The target is a DUF4382 domain-containing protein from Roseivirga, and the sequence used may represent a single domain of it. Its binding site lies mostly on strands, where acidic side chains run alongside arginines and exposed hydrophobic residues. The binder is an antibody Fv, numbered sequentially along each chain. Nothing here is measured: all structures and effects on binding are computed.

Target sequence: MKKLILSTFALLLVLSCSDEPAPFEAYPQTHDIRFTIEASDKRGSEIDLDIEGDNLDISWRSSSNDNLPLDISYPNTTVAYLTIATINYRDLSEVQVGVPFEPYTIKMTIRVDDEIVESKEVTISESGQVDFVNYSFQ

Starting Fv: VH: EVQLVQSGAEVKKPGESLKISCKGSGYTFTNHWIGWVRQMPGKGLEWMGIIDPSDSDIRYSPSFQGQVTISADKSISTAYLQWSSLKASDTAMYYCARIRYFLREIQFWGQGTLVTVSS VL: DIQMTQSPSSLSASVGDRVTITCRASQSVKFEFNWYQQKPGKAPKLLIYAADNLSSGVPSRFSGSGSGTDFTLTISSLQPEDFATYYCQQTYSYPATFGQGTKVEVK

This is the structural model for those sequences.
Amino acid sequence: MKKLILSTFALLLVLSCSDEPAPFEAYPQTHDIRFTIEASDKRGSEIDLDIEGDNLDISWRSSSNDNLPLDISYPNTTVAYLTIATINYRDLSEVQVGVPFEPYTIKMTIRVDDEIVESKEVTISESGQVDFVNYSFQ
Amino acid sequence: EVQLVQSGAEVKKPGESLKISCKGSGYTFTNHWIGWVRQMPGKGLEWMGIIDPSDSDIRYSPSFQGQVTISADKSISTAYLQWSSLKASDTAMYYCARIRYFLREIQFWGQGTLVTVSS
Amino acid sequence: DIQMTQSPSSLSASVGDRVTITCRASQSVKFEFNWYQQKPGKAPKLLIYAADNLSSGVPSRFSGSGSGTDFTLTISSLQPEDFATYYCQQTYSYPATFGQGTKVEVK
């Protein structure tokens, strides 16, 4: 009885200590990455998306100011340890002399394999305001 | 793999012209600004200017405006830094830099080009 | 031009030490602020962007903090490979000026 319990405990400790890979050794990994931006109002914007890491440099930049809502996906993307996915946003609301800036909200969301990994809700309260959200693959 | 490969070291005399190059590979060259940074011997980093290779929009530091010419040839993914008349005070290491479009941090650096200007 | 002033200009430290470097902008740069590391004979390397975001591949012992005018780089437990010169940079306005550098030397 005592010998069997001791052997089982020692085996479990060895397996628990020796079998777990370091985070970087679990990479590279392949994921579906999706970027969305929702807005409370129809506003002009400048948007930049990045997925950057070892042997990966995906970049998308808006070509006009009519980009909302945004929904862009990168399926089957192979990422290294500490790869970073980023949404960058700049307000390009029309400026009218004598008209105060009307605040609005945006929600920037990064999904990996259909799971939300980062989400940021921001009030845009001044012309040209910049914000971003990012996720690091760890 | 993103790479910025700069032209080799240069030894020049005052008054000579020089054009050094920075070739980008492993990414879409026109999606990122290219910058130039000077580092004089034993000194810190100095921001010289940037170019958007897509449309050749250029921004110089006031300290370098009229002293150098920044250009790019997007057909060969190459940016350039050029002097029409070198001075001894131009002796320095020159780095090209790939700049994130939005927040403008330098993500990648070239290996540097050492320029030596002496009589 | 926005002037960036680093403190200290140099420091001596041992492996395992907590190292803190500060940088002050002459006017607000909001969060558009970066840290770089440079080893002798090498190009600089981005460590921190947007004040407190680790660049790809940078280990978690590095951290950044601050906003506006006062920024801090912290190395929680100095490693042998961390002996280098560190530069701050603002990118809020052109020219995107650097600090003068802080040299971290072995004690």

Initially, heavy CDR-H3 meets the target's acidic residues Glu46, Asp48, Asp50, Glu52 and Asp57, while the light chain covers target Val130, Phe132 and Asn134. Each design is made from, and compared with, the best so far, termed the incumbent.

In the presence of heavy p.Asp52Gly and p.Leu103His, predicted binding appears greatly diminished. Heavy Asp52 has no stable target contact, whereas Leu103 in CDR-H3 rests on target Phe132. A polar imidazole may suit that aromatic surface poorly, but the variant cannot be placed reliably, and neither mutation is isolated.

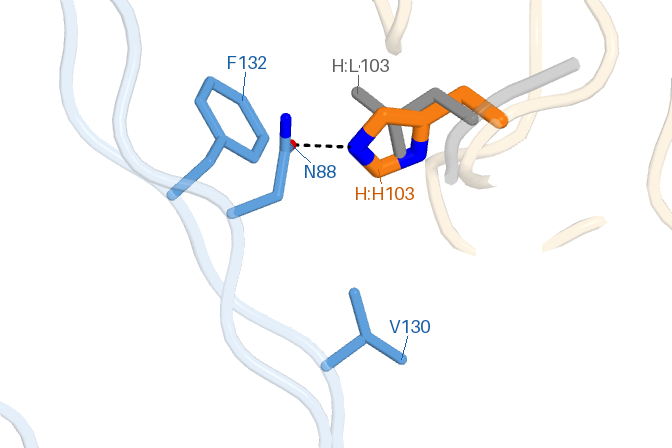
Heavy p.Leu103His near target Asn88, Val130 and Phe132, with the old side chain gray, the new orange and the target blue. Only one of the repeated predictions is pictured each time, with dashes for its possible hydrogen bonds; the description keeps to bonds found in a majority of the models.

Against the incumbent, heavy p.Arg100Tyr, p.Tyr101Leu and p.Phe102Leu are predicted to make a far poorer binder. In the incumbent, Arg100 forms salt bridges with target Asp50 and Glu52, Tyr101 hydrogen-bonds to Glu46, and Phe102 lies across Asp48, Asn88 and Arg90. Replacing these neighbours together may disturb the loop, although no dependable pose emerges to show how.

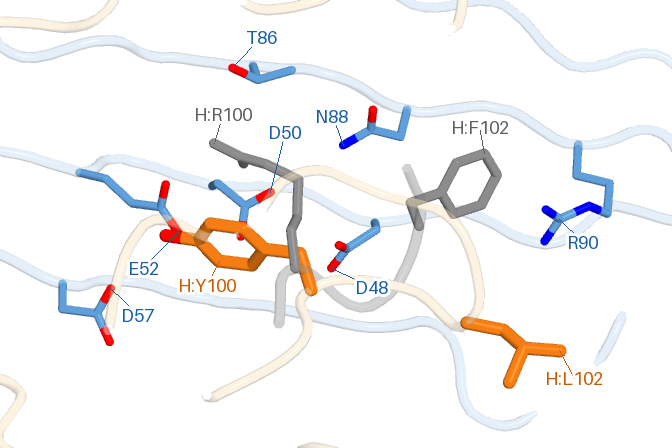
Heavy p.Phe102Leu and p.Arg100Tyr overlaid on the earlier pose, near target Asp48, Asp50, Glu52 and Arg90.

Following heavy p.Leu103Gly and light p.Tyr49Leu, computed affinity decreases sharply. Glycine removes the side chain that meets target Phe132, and leucine cannot reproduce the hydrogen bond from framework Tyr49 to target Asn134. Either loss could matter, and the binding geometry is uncertain.

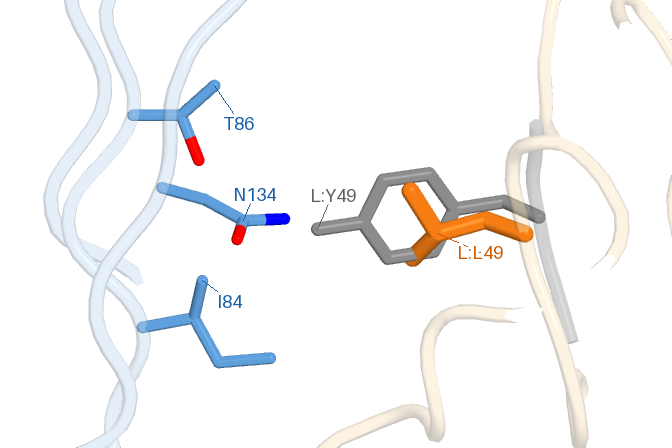
Light p.Tyr49Leu overlaid on the earlier pose, near target Ile84, Thr86 and Asn134.

Carrying heavy p.Trp33Tyr, p.Tyr101Ile and p.Gln107Arg, the Fv is expected to attach more firmly, and this design becomes the incumbent. Arg107 turns a hydrogen bond with target Glu52 into a salt bridge, plausibly suiting the acidic surface. Ile101 gives up the bond to Glu46 but stays against target Arg61, which Tyr33 in CDR-H1 now grazes. Heavy Asp52 and the Thr30 backbone also engage Arg61, and heavy Asn31 bonds to target Ser59. The gain belongs to the combination.

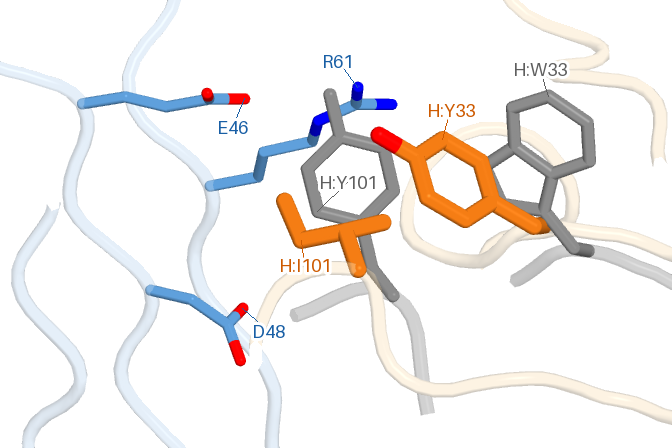
Heavy p.Tyr101Ile and p.Trp33Tyr near target Glu46, Asp48 and Arg61.

With heavy p.Gly26Val and p.Phe102Tyr and light p.Tyr49Gly, modelled binding appears much diminished. Gly26 in CDR-H1 only skims target Asp57, but Phe102 is closely surrounded and may lack room for a hydroxyl. Glycine at light 49 again precludes the side-chain bond to target Asn134. Without a trustworthy pose, these explanations remain tentative.

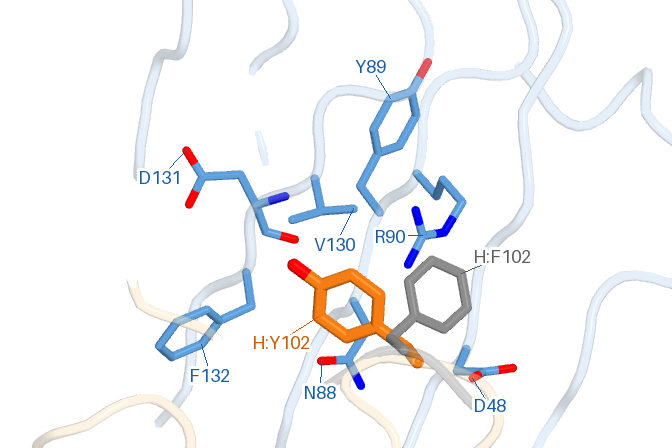
Heavy p.Phe102Tyr near target Asp48, Asn88, Tyr89 and Arg90.

Heavy p.Asn31Ala with light p.Tyr49Ser and p.Asn53Asp is predicted to yield a much poorer binder than the incumbent. Ala31 loses the hydrogen bond to target Ser59 and merely brushes Arg61, while the short Ser49 no longer reaches Asn134. Asp53 in CDR-L2 preserves the contacts with Phe132 and Asn134, so the lost bonds are likelier causes, although its added charge may contribute.

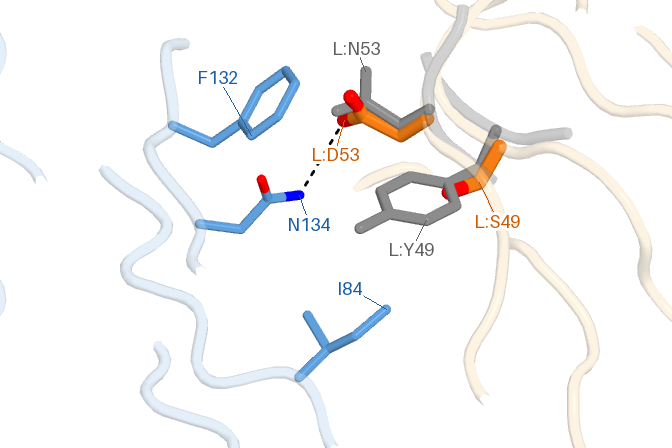
Light p.Asn53Asp and p.Tyr49Ser near target Ile84, Phe132 and Asn134.

Predicted affinity following heavy p.Phe102Val and p.Arg104Leu increases greatly, and both mutations enter the incumbent. Val102 retains much of the phenylalanine's packing, adds target Val130, and forms backbone hydrogen bonds with Asp48 and Arg90, suggesting that a compact side chain lets the loop approach the strands. Leu104 makes no lasting contact, but removes a positive charge that sat near target Arg90. Closer fit and relieved repulsion may both contribute.

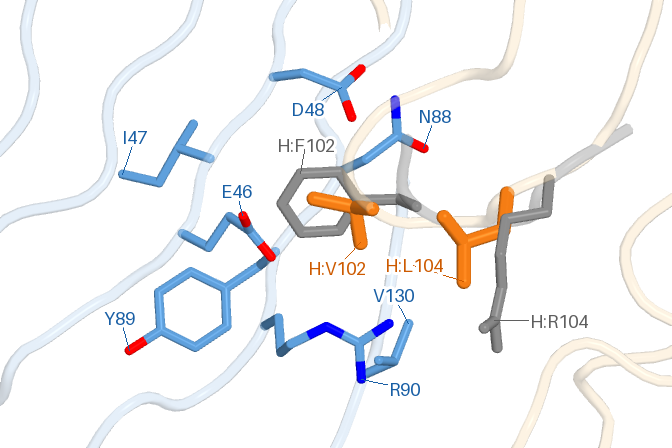
Heavy p.Phe102Val and p.Arg104Leu near target Asp48, Asn88, Arg90 and Val130.

Carrying heavy p.Ile101Phe and light p.Phe33Leu, the Fv is expected to attach less firmly. Phe101 meets target Glu46, Asp48 and Arg61 as isoleucine does, and even adds a backbone bond to Asp48. Light 33 in CDR-L1 stays off the target in both forms. The contacts do not explain the decline.

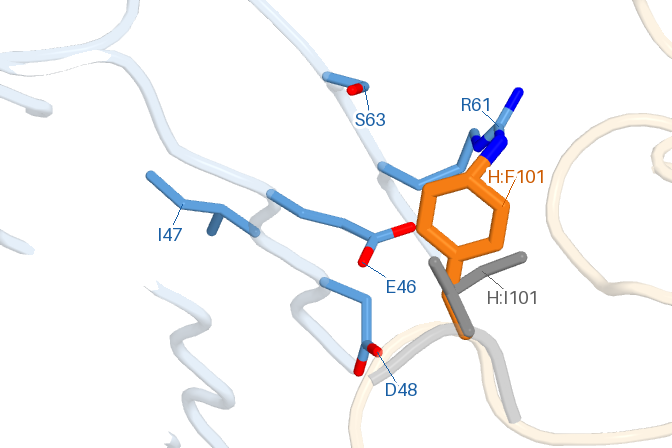
Heavy p.Ile101Phe near target Glu46, Asp48 and Arg61.

In the presence of heavy p.Arg100Pro and p.Ile101Leu, predicted binding appears essentially unaffected, and the incumbent stands. Proline forfeits salt bridges with target Asp48 and Asp50, and heavy Arg107 loses its packing against Glu52. Leu101 remains against Glu46 and Arg61 and gains a backbone bond to Asp48. The bridges thus seem dispensable, or their loss is offset.

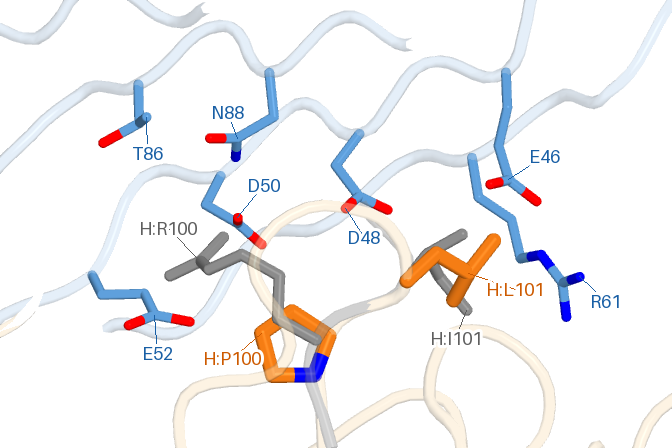
Heavy p.Ile101Leu and p.Arg100Pro near target Glu46, Asp48, Asp50 and Arg61.

Against the incumbent, heavy p.His32Phe and p.Arg100Pro are predicted to give a better binder, and both are carried forward. In CDR-H1, Phe32 settles against target Ser59, which histidine only grazes. Pro100 again surrenders the salt bridges, scarcely reaching Asp48, though it may stiffen the loop. Comparison with the preceding design points to Phe32, but position 101 also differs, so the attribution is uncertain.

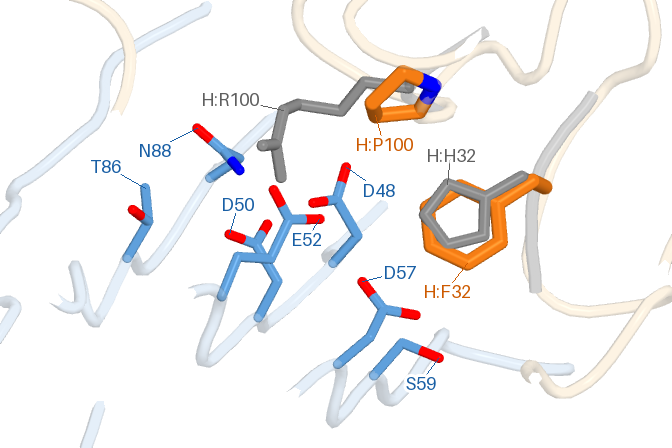
Heavy p.Arg100Pro and p.His32Phe near target Asp48, Asp50, Asp57 and Ser59.

After light p.Tyr49Asp and p.Asn53Arg, computed affinity decreases. Asp49 leaves the target, and Arg53, though still against Phe132, bonds to Asn88 instead of Asn134. Heavy Leu103 shifts from target Phe132 to Val130, and heavy Ser54 loses its bond to Arg61. New contacts elsewhere apparently fail to compensate for the release of Asn134 and these rearrangements.

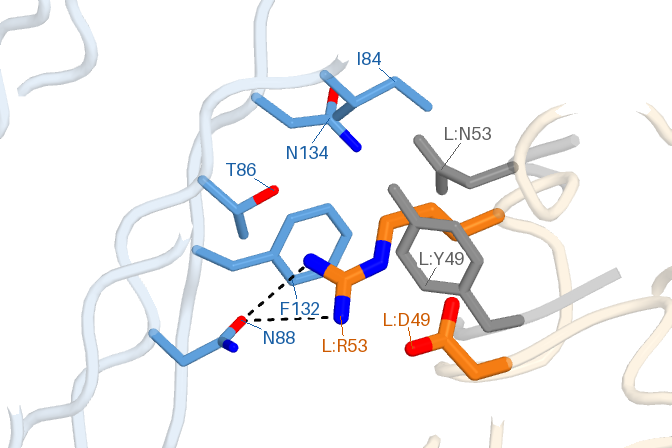
Light p.Asn53Arg and p.Tyr49Asp near target Asn88, Phe132 and Asn134.

Carrying heavy p.Ile101Val and light p.Ser55His, the Fv is expected to attach about as firmly, so neither mutation is retained. Val101 keeps the isoleucine's partners and adds a backbone bond to target Asp48, while His55 in CDR-L2 just reaches Glu52. Heavy Arg107 gains a salt bridge with target Asp50 as heavy Arg98 loses one with Glu52, a seemingly even exchange.

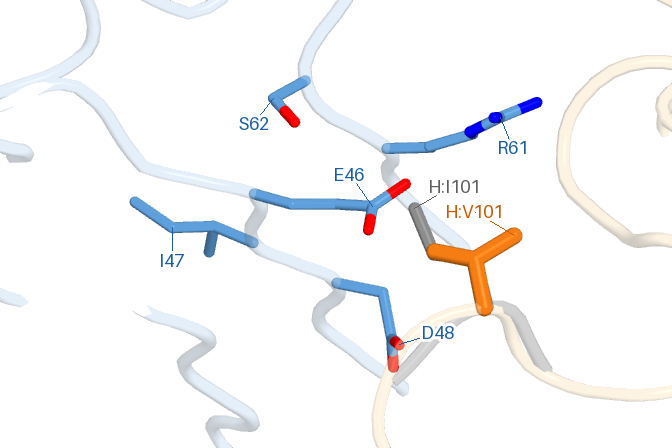
Heavy p.Ile101Val near target Glu46, Asp48 and Arg61.

With heavy p.Phe32Tyr and p.Pro100Asn and light p.Glu32Leu, modelled binding appears largely unaffected, and the incumbent remains. Tyr32 adds a hydrogen bond to target Asp50, Asn100 bonds to Asp48 and Asp50, and light 32 in CDR-L1 stays against Val130. These gains may be cancelled by the loss of bonds from heavy Asn31 to the target Ser59 backbone and from heavy Ser54 to Arg61.

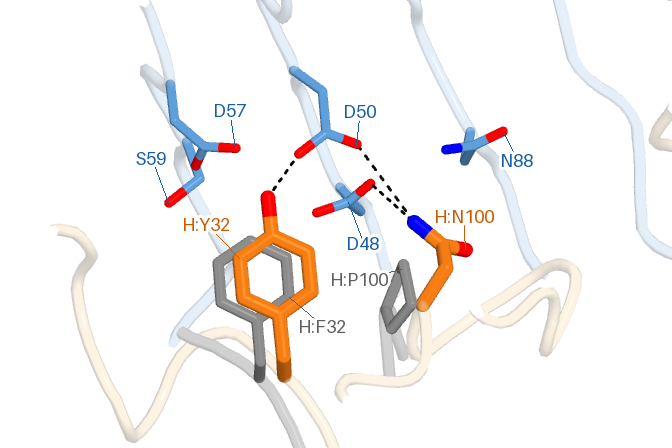
Heavy p.Phe32Tyr and p.Pro100Asn near target Asp48, Asp50 and Ser59.

Heavy p.Ser54Asp and p.Leu103Ile are predicted to leave the Fv a far poorer binder than the incumbent. Ser54 in CDR-H2 hydrogen-bonds to target Arg61, and Leu103 lies against Asn88 and Phe132. Aspartate might seem to complement arginine, but acidic residues are also nearby, and isoleucine branches closer to the backbone than leucine. No reliable pose is available to distinguish these possibilities.

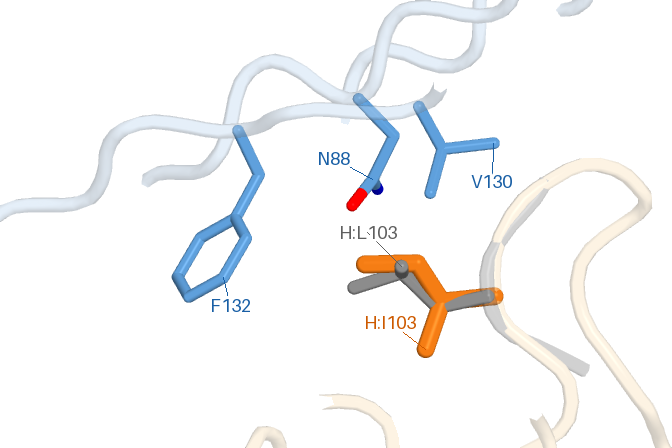
Heavy p.Leu103Ile near target Asn88, Val130 and Phe132.

The best design overall carries heavy p.His32Phe, p.Trp33Tyr, p.Arg100Pro, p.Tyr101Ile, p.Phe102Val, p.Arg104Leu and p.Gln107Arg, with the light chain unchanged. Its interface is modelled with confidence, and it is predicted to bind far better than the starting Fv.

Final Fv: VH: EVQLVQSGAEVKKPGESLKISCKGSGYTFTNFYIGWVRQMPGKGLEWMGIIDPSDSDIRYSPSFQGQVTISADKSISTAYLQWSSLKASDTAMYYCARIPIVLLEIRFWGQGTLVTVSS VL: DIQMTQSPSSLSASVGDRVTITCRASQSVKFEFNWYQQKPGKAPKLLIYAADNLSSGVPSRFSGSGSGTDFTLTISSLQPEDFATYYCQQTYSYPATFGQGTKVEVK

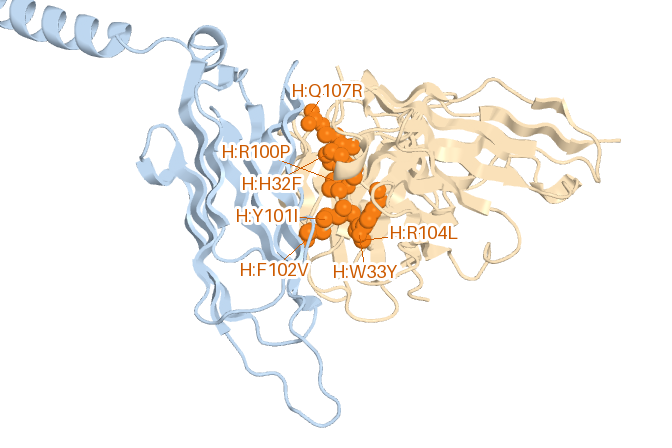
The final complex, with the target pale blue, the binder pale orange and side chains that differ from the start as orange spheres.

For this target, the predictions favor a compact hydrophobic centre in heavy CDR-H3: an aliphatic residue at 101, valine at 102 with its backbone bonded to target Asp48 and Arg90, and leucine at 103 against Phe132. Around it, they favor arginines at heavy 98 and 107 facing target Glu52 and Asp57, an aromatic ring at heavy 32 against Ser59, and polar heavy Asn31, Asp52 and Ser54 engaging Ser59 and Arg61. Heavy 100 needs no charge. On the light chain, Phe31 covers target Val130 and Phe132, while Tyr49 and Asn53 hold Asn134. Positive charge beside target Arg90 and bulk at heavy 102 seem best avoided, as does replacing heavy Leu103 or light Tyr49: every design that replaces either fares worse, although always with other mutations present.